# Side-chain replacements in an antibody Fv against a NIPSNAP domain-containing protein

The target is a NIPSNAP domain-containing protein from Alphaproteobacteria.

Target sequence: MTLSAISRYRGGAIDEVAPLARTLKGIYLKYGVGYRLSRFQTGPNEGEWLVIVTYADATAYEKAQALLAQDLECQQVFIEIAKFAKRISREMVVDLDL

Starting Fv, numbered sequentially along each chain: VH: QVQLQESGPGLVKPSETLSLTCTVSGGSISSLAYSWGWIRQPPGKGLEWIGSILSIGHTQYNPSLKSRVTISVDTSKNQFSLKMNSMTAADTAVYYCARRRAIDFDRFDPPEAFLFGYWGQGTLVTVSS VL: QSALTQPPSVSGAPGQRVAISCTGSSANIGRYGNVHWYQQLPRTAPKLLIYGNNKRASGVPDRFSGSQSGTSASLVITGLQPEDEADYFCQSYDSRLKSLVFGTGTKVTVL

Predicted structure:
């Protein structure tokens, strides 16, 4: 079953976020991992960033997490993100194949 | 306390393959919180990162050395190893093994130090006829 | 050419202030900052001194400080002491080389 990590972030203008997100998407693609960035347009989280990272299954998730965690450029991107954004939440969801 | 110790030959002939082993004690190499690296220092010169490995076998190499470097791990012996082919005099250096911290995605407390926190004492490898 | 360049040596008398520069480029220090500094005492392995441009590692005296601006970084030692005589290396990530890079090293001599 497909597994996704869903993260919300507060902070950062589009010109700060977009270049880092493009770099991160490329890194995730290197490890076969789907990456999407969206922004909440309405609701209680309006203006926050939504990051969805998608893995083929739980085994793919565990392997990809280990690889990303030690990836040198990924580490630099996360250090930069931390200068202007705060992660509000990170949750794991499983797609129901209905 | 984690300790790292390099072992291997101190003398290698030109064109031969260097083989070094790093033994980890006081901690487990199996932890995915860390990656395990090799760094070298030519006499009187600066440091050069060679590559790193996770306990699951995944490697990341300095692209300038990648074509002749292989790093491997043996979790049952709590060791990781370096092989470097086609040695030349320019490869004469002190070789260090070291531990580097990985990102903790579950705790977003921005990791400010993806750093080599623990180093072996180093082993001199001389490439000479 | 080295990705990070440092002066080969600096010297000072006990109690003086010395500064060590680390000159990089837009591909390394200028892209992400995140400069680390290592102290290497004679015949020993490097030891982490400063991380993340300006944060002291555990047990490092506050006479050591770091900074980063643009494509360069600096390590400053105030109140220089005899035990500070060592080699000092900066370290960053280079996005063009796709590698960790270390500076050329600076020998600090205490007169």
């Amino acid at each position: 079953m497909t597994l996704s990590a869903i993260s919300r972030y507060r902070g950062g203008a589009i010109d700060e976020v977009a270049p880092l997100a493009r770099t991160l998407k490329g890194i995730y693609l290197k490890y076969g991992v789907g990456y999407r960035l969206s922004r909440f347009q309405t609701g209680p989280n309006e203006g926050e960033w939504l990051v969805i990272v998608t893995y083929a299954d739980a085994t793919a998730y565990e392997k990809a997490q280990a690889l990303l965690a030690q990836d040198l450029e990924c580490q630099q991107v996360f250090i930069e993100i931390a200068k202007f954004a705060k992660r509000i939440s990170r949750e794991m969801v499983v797609d129901l194949d209905l | 306390q984690v300790q790292l110790q390099e072992s291997g030959p101190g003398l290698v002939k030109p064109s031969e393959t260097l083989s070094l082993t790093c033994t980890v004690s006081g901690g487990s190499i199996s932890s995915l919180a860390y990656s395990w690296g090799w760094i070298r220092q030519p006499p009187g010169k600066g440091l050069e990162w060679i590559g790193s490995i996770l306990s699951i076998g995944h490697t990341q190499y300095n692209p300038s050395l990648k074509s002749r470097v292989t790093i491997s791990v043996d979790t049952s012996k709590n060791q990781f190893s370096l092989k470097m082919n086609s040695m030349t005099a320019a490869d004469t250096a002190v070789y260090y093994c070291a531990r580097r911290r990985a990102i903790d995605f579950d705790r977003f407390d921005p990791p400010e130090a993806f750093l080599f926190g623990y180093w072996g004492q180093g082993t001199l490898v001389t490439v000479s006829s | 050419q080295s990705a990070l360049t440092q002066p080969p040596s600096v010297s000072g008398a006990p109690g003086q202030r010395v500064a060590i520069s680390c000159t990089g480029s837009s591909a390394n220090i200028g892209r992400y900052g995140n400069v680390h500094w290592y102290q290497q005492l004679p015949r020993t392995a490097p030891k982490l001194l400063i991380y993340g441009n300006n944060k002291r590692a555990s047990g490092v005296p506050d006479r050591f400080s770091g900074s980063q601006s643009g494509t360069s970084a600096s390590l400053v030692i105030t109140g220089l002491q005899p035990e500070d005589e060592a080699d000092y290396f900066c370290q960053s990530y280079d996005s063009r080389l796709k590698s960790l890079v270390f500076g050329t090293g600076t020998k600090v001599t205490v007169l």

All structures and changes in binding described here were predicted by computation, not measured.

## VH Gln60 to His and VL Asn34 to Ser

This pair was predicted to weaken binding. VH Gln60 had rested against target Leu72, which histidine only grazed. VL Ser34 gained a hydrogen bond to target Glu80 but gave up the asparagine's contact with target Ile79. Looser packing at either site may have been responsible, and the starting design remained the current lead.

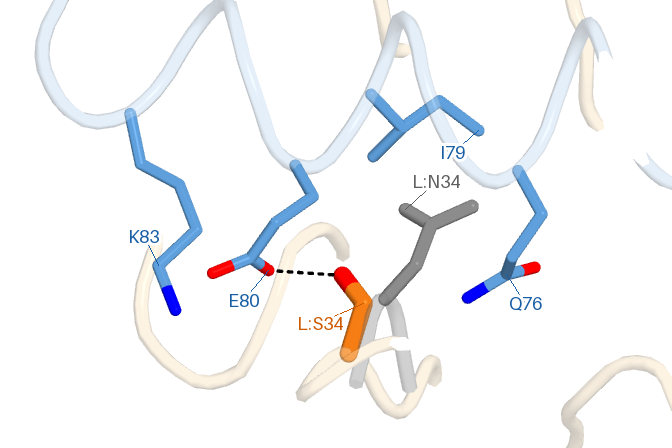
VL Asn34 to Ser near target Gln76, Ile79, Glu80 and Lys83, with the old binder overlaid on the new pose (old side chain gray, new orange, target blue). Only one of the repeated predictions is pictured each time, with dashes for its possible hydrogen bonds; the description keeps to bonds found in a majority of the models.

## VH Pro110 to Ser

Computed binding went down. The proline in CDR-H3 had lain against target Ala82, whereas serine made no lasting contact, and VH Ile103 and Phe105 lost their packing on target Ala69. Proline restricts the backbone, so it may have helped shape the loop.

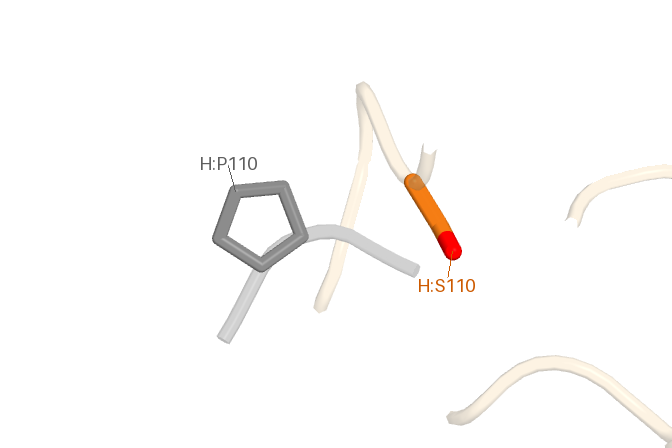
VH Pro110 to Ser, with the old binder overlaid on the new pose and no target residue near enough to draw.

## VH Ser35 to Asn and VL Tyr93 to Gln

By the model, this variant was far less likely to bind, and it could not be placed reliably on the target. VH Ser35 had only brushed target Gln70, while VL Tyr93 in CDR-L3 had covered target Leu72, Glu73 and Gln76. Losing the ring was a plausible cause, though this trial did not isolate it.

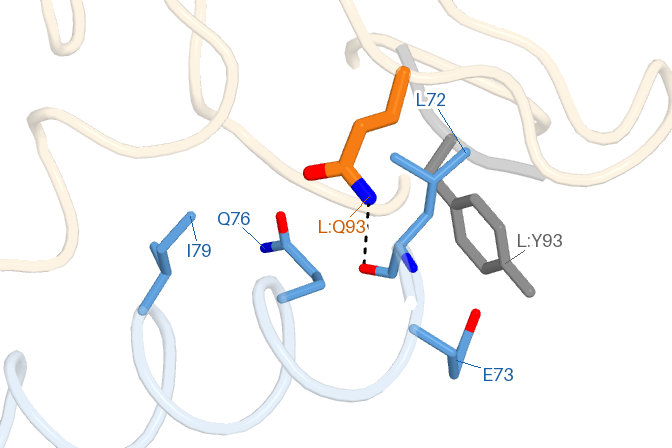
VL Tyr93 to Gln near target Leu72, Glu73, Gln76 and Ile79.

## VH Arg101 to Gly and VH Phe105 to Tyr

Together these CDR-H3 replacements were predicted to be harmless, but offered no gain and were not kept. VH Arg101 had made no persistent contact, and glycine just reached target Gln75. VH Tyr105 lost the phenylalanine's packing on target Gln65, Leu68 and Ala69. It still met target Phe78 and kept a backbone hydrogen bond to target Arg87, which may have sufficed.

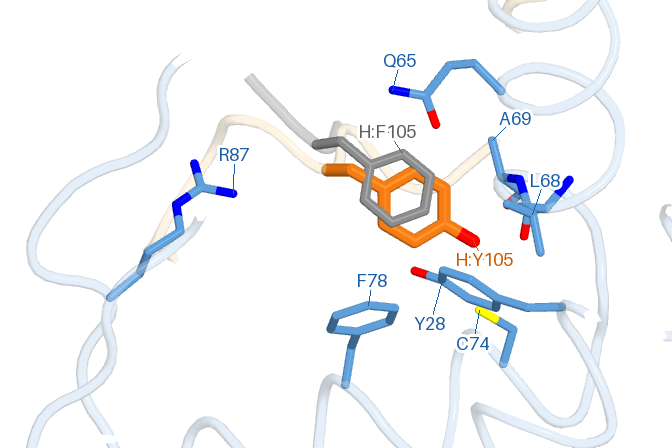
VH Phe105 to Tyr near target Gln65, Leu68, Ala69, Phe78 and Arg87.

## VL Tyr93 to His

Predicted affinity was much lower, and no dependable pose emerged. This single replacement showed that the tyrosine mattered in its own right. Histidine is aromatic but smaller and more polar, and was probably a poor cover for target Leu72 and its neighbors.

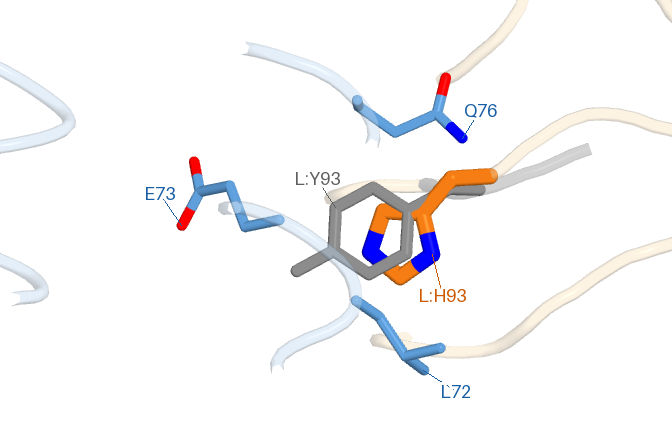
VL Tyr93 to His near target Leu72, Glu73 and Gln76.

## VH Ser35 to Val, VH Gln60 to Glu and VH Phe108 to Leu

These replacements were predicted to strengthen binding, and all three entered the current lead. VH Val35 packed against target Gln70, which serine had hardly reached. VH Glu60 traded contact with target Leu72 for hydrogen bonds to target Tyr31 and Gln70, despite the like charge of target Asp71 nearby. VH Leu108 stayed on target Phe78 and Arg87 but left Ala82. VH His58 also gained a hydrogen bond to target Gln70, so a closer fit around that glutamine may have contributed, though no one replacement could be credited.

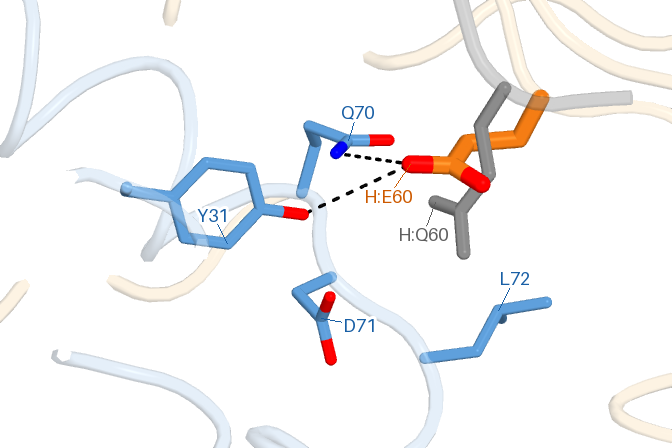
VH Gln60 to Glu near target Tyr31, Gln70, Asp71 and Leu72.

## VH Arg107 to Leu, VL Arg31 to Ile and VL Tyr93 to Lys

Computed binding fell sharply, leaving the pose uncertain. VH Arg107 had skimmed target Arg87, and VL Arg31 had hydrogen-bonded to target Thr23. Their roles could not be separated, but the result fitted the earlier sensitivity of VL Tyr93, whose broad ring a flexible, charged lysine would hardly imitate.

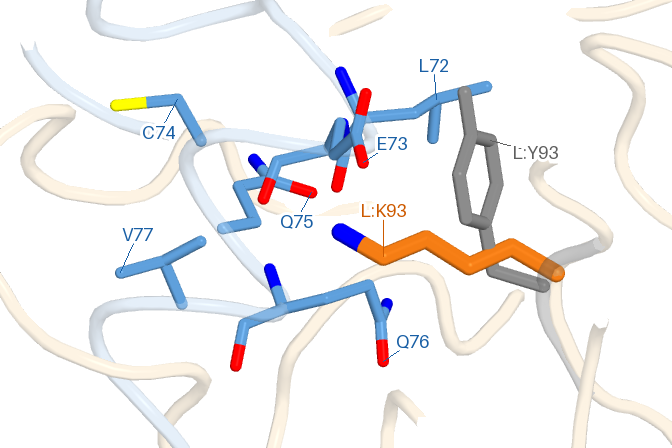
VL Tyr93 to Lys near target Leu72, Glu73 and Gln76, with the variant overlaid on the earlier design's pose.

## VH Ile103 to Met

Predicted affinity was higher, and the variant became the current lead. Both residues formed a backbone-to-backbone hydrogen bond with target Ala69 and packed against target Ala69, Cys74, Gln75 and Phe78. The unchanged partners left the gain unexplained, although unbranched methionine may have settled among them more easily.

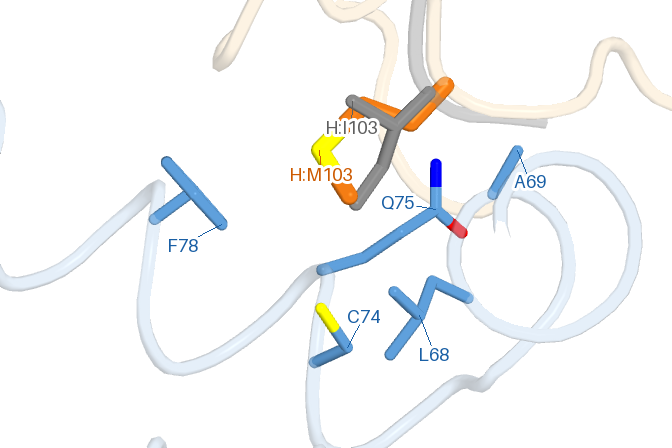
VH Ile103 to Met near target Leu68, Ala69, Cys74, Gln75 and Phe78.

## VH Leu32 to Ser and VH Glu60 to Lys

The pair was predicted to be very harmful. VH Ser32 lost the leucine's slight contact with target Ala66. VH Lys60 formed a salt bridge with target Asp71, but lay near the like-charged target Lys30 and lacked the glutamate's hydrogen bond to target Gln70. Either replacement could have outweighed the new ion pair.

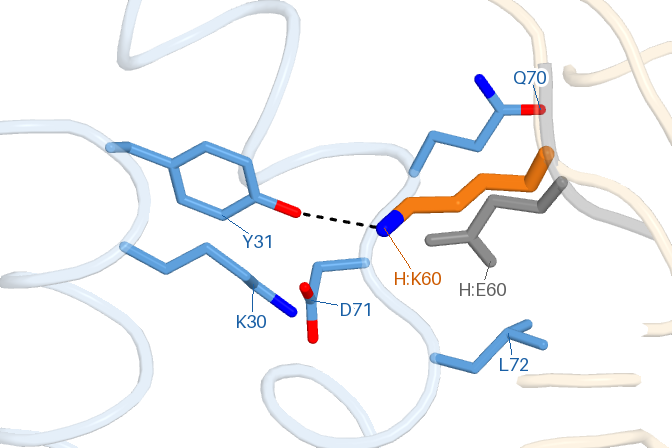
VH Glu60 to Lys near target Lys30, Tyr31, Gln70 and Asp71.

## VH Met103 to Pro and VH Phe114 to Thr

The model made this variant much less likely to bind. VH Pro103 lost the backbone hydrogen bond to target Ala69, as might be expected of a residue with no amide hydrogen, along with packing on target Cys74 and Phe78. VH Thr114 exchanged the ring's contacts with target Leu72, Gln75, Gln76 and Ile79 for a hydrogen bond to Gln76. Both changes stripped packing from CDR-H3.

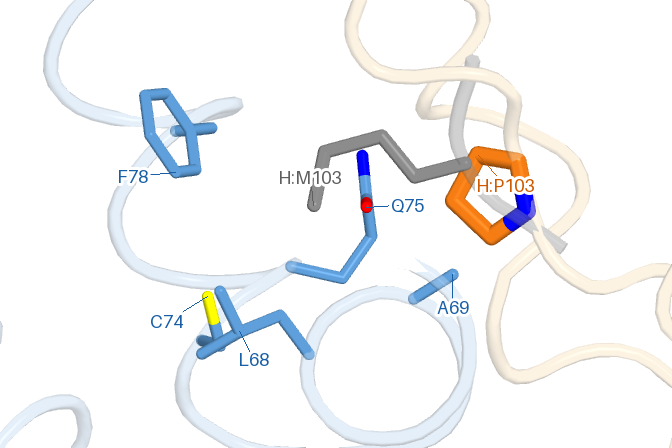
VH Met103 to Pro near target Ala69, Cys74, Gln75 and Phe78.

## VH Ile56 to Val and VH Asp106 to Pro

A large drop in computed binding followed. VH Val56 lost the isoleucine's light contact with target Ala66 and Leu67. VH Pro106 kept the backbone hydrogen bond to target Arg87 and packed on target Phe78 and Arg90, but could not reproduce the aspartate's salt bridge with Arg90. The missing charge or a stiffened loop seemed likely causes, though neither was tested alone.

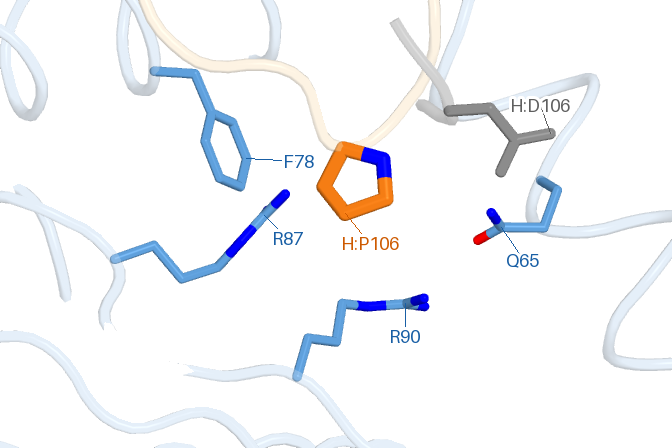
VH Asp106 to Pro near target Phe78, Arg87 and Arg90, with the old binder overlaid on the new pose.

## VH Val35 to Ser and VH Leu108 to Phe

Restoring these starting residues was predicted to weaken binding greatly. VH Ser35 gained a hydrogen bond to target Gln70, and VH Phe108 added contact with target Tyr9, yet VH His58 and Glu60 both lost their hydrogen bonds to Gln70. At least one of VH Val35 and Leu108 therefore appeared to matter, perhaps by supporting that network.

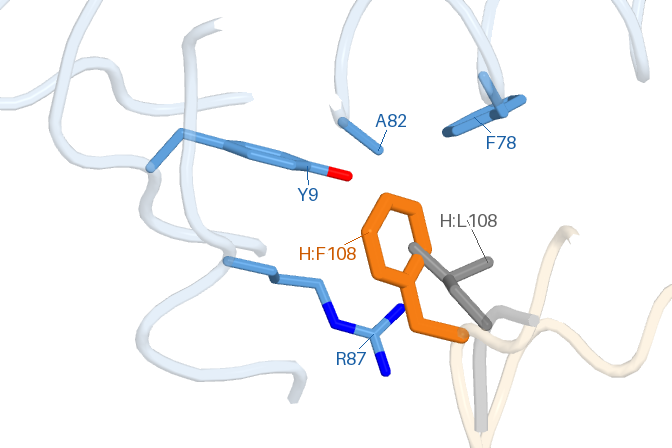
VH Leu108 to Phe near target Tyr9, Phe78, Ala82 and Arg87.

## VH Leu32 to Ser and VH Phe105 to Val

Predicted affinity was far lower. VH Ser32 again made no stable contact, and VH Val105 lost target Gln65, Leu68 and Ala69 while retaining Phe78 and the bond to Arg87. The tyrosine variant had lost the same partners without predicted harm, so their loss alone was no explanation. The missing ring may have mattered, or VH Ser32, now present in two poorly faring variants.

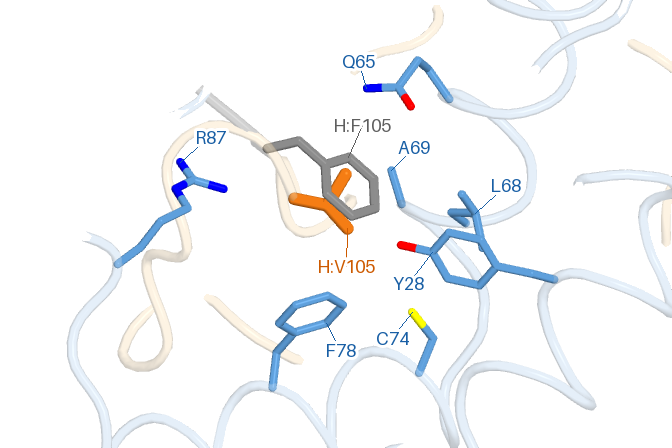
VH Phe105 to Val near target Gln65, Leu68, Ala69, Phe78 and Arg87.

## VH Phe114 to Thr

Computed binding was about unchanged, and the current lead kept its phenylalanine. Threonine still packed on target Leu72 and hydrogen-bonded to target Gln76, possibly offsetting the lost contacts with target Gln75 and Ile79. This pointed to VH Pro103 as the main liability in the earlier pairing.

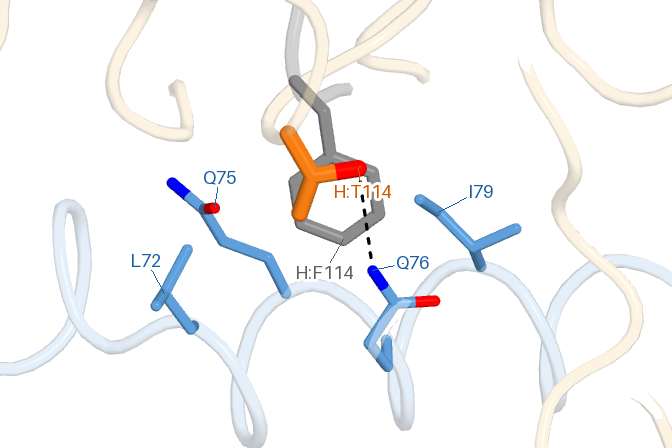
VH Phe114 to Thr near target Leu72, Gln75, Gln76 and Ile79.

## VH Leu54 to Ile and VH Glu112 to Ala

The pair was predicted to be helpful and was carried forward. VH Ile54 in CDR-H2 packed on target Ala66 and Gln70, just as leucine had, and neither residue at VH position 112 held a steady contact. The contacts did not explain the gain.

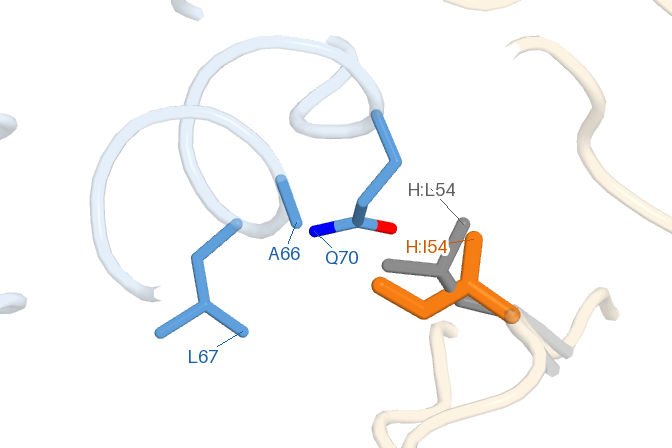
VH Leu54 to Ile near target Ala66, Leu67 and Gln70.

## What the target wants from a binder

The best design carried VH Val35, Ile54, Glu60, Met103, Leu108 and Ala112 with an unchanged VL. Its interface was modelled with confidence, and its predicted affinity was far higher than at the start.

Final Fv: VH: QVQLQESGPGLVKPSETLSLTCTVSGGSISSLAYVWGWIRQPPGKGLEWIGSIISIGHTEYNPSLKSRVTISVDTSKNQFSLKMNSMTAADTAVYYCARRRAMDFDRLDPPAAFLFGYWGQGTLVTVSS VL: QSALTQPPSVSGAPGQRVAISCTGSSANIGRYGNVHWYQQLPRTAPKLLIYGNNKRASGVPDRFSGSQSGTSASLVITGLQPEDEADYFCQSYDSRLKSLVFGTGTKVTVL

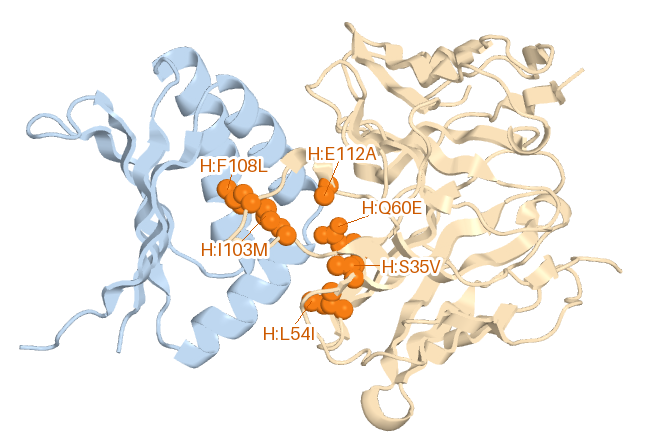
The final complex, with the target pale blue, the binder pale orange and side chains that differ from the start as orange spheres.

The predictions favor tyrosine at VL position 93, over target Leu72 and Gln76. In CDR-H3 they favor a flexible hydrophobic side chain at VH 103, with its backbone free to bond to target Ala69, and proline at VH 110. On less direct evidence, they favor an aromatic ring at VH 105 and leucine at VH 108 against target Phe78, and aspartate at VH 106 opposite target Arg90. Around target Gln70, they favor packing by VH Val35 and Ile54 with hydrogen bonds from VH His58 and Glu60, a combination supported only as a group. VH 114 tolerated either an aromatic or a small polar side chain.

The predictions argue against replacing VL Tyr93 or VH Pro110, and against proline at VH 103. Serine at VH 32, lysine at VH 60 and proline at VH 106 are also suspect, although each was tried only alongside another replacement.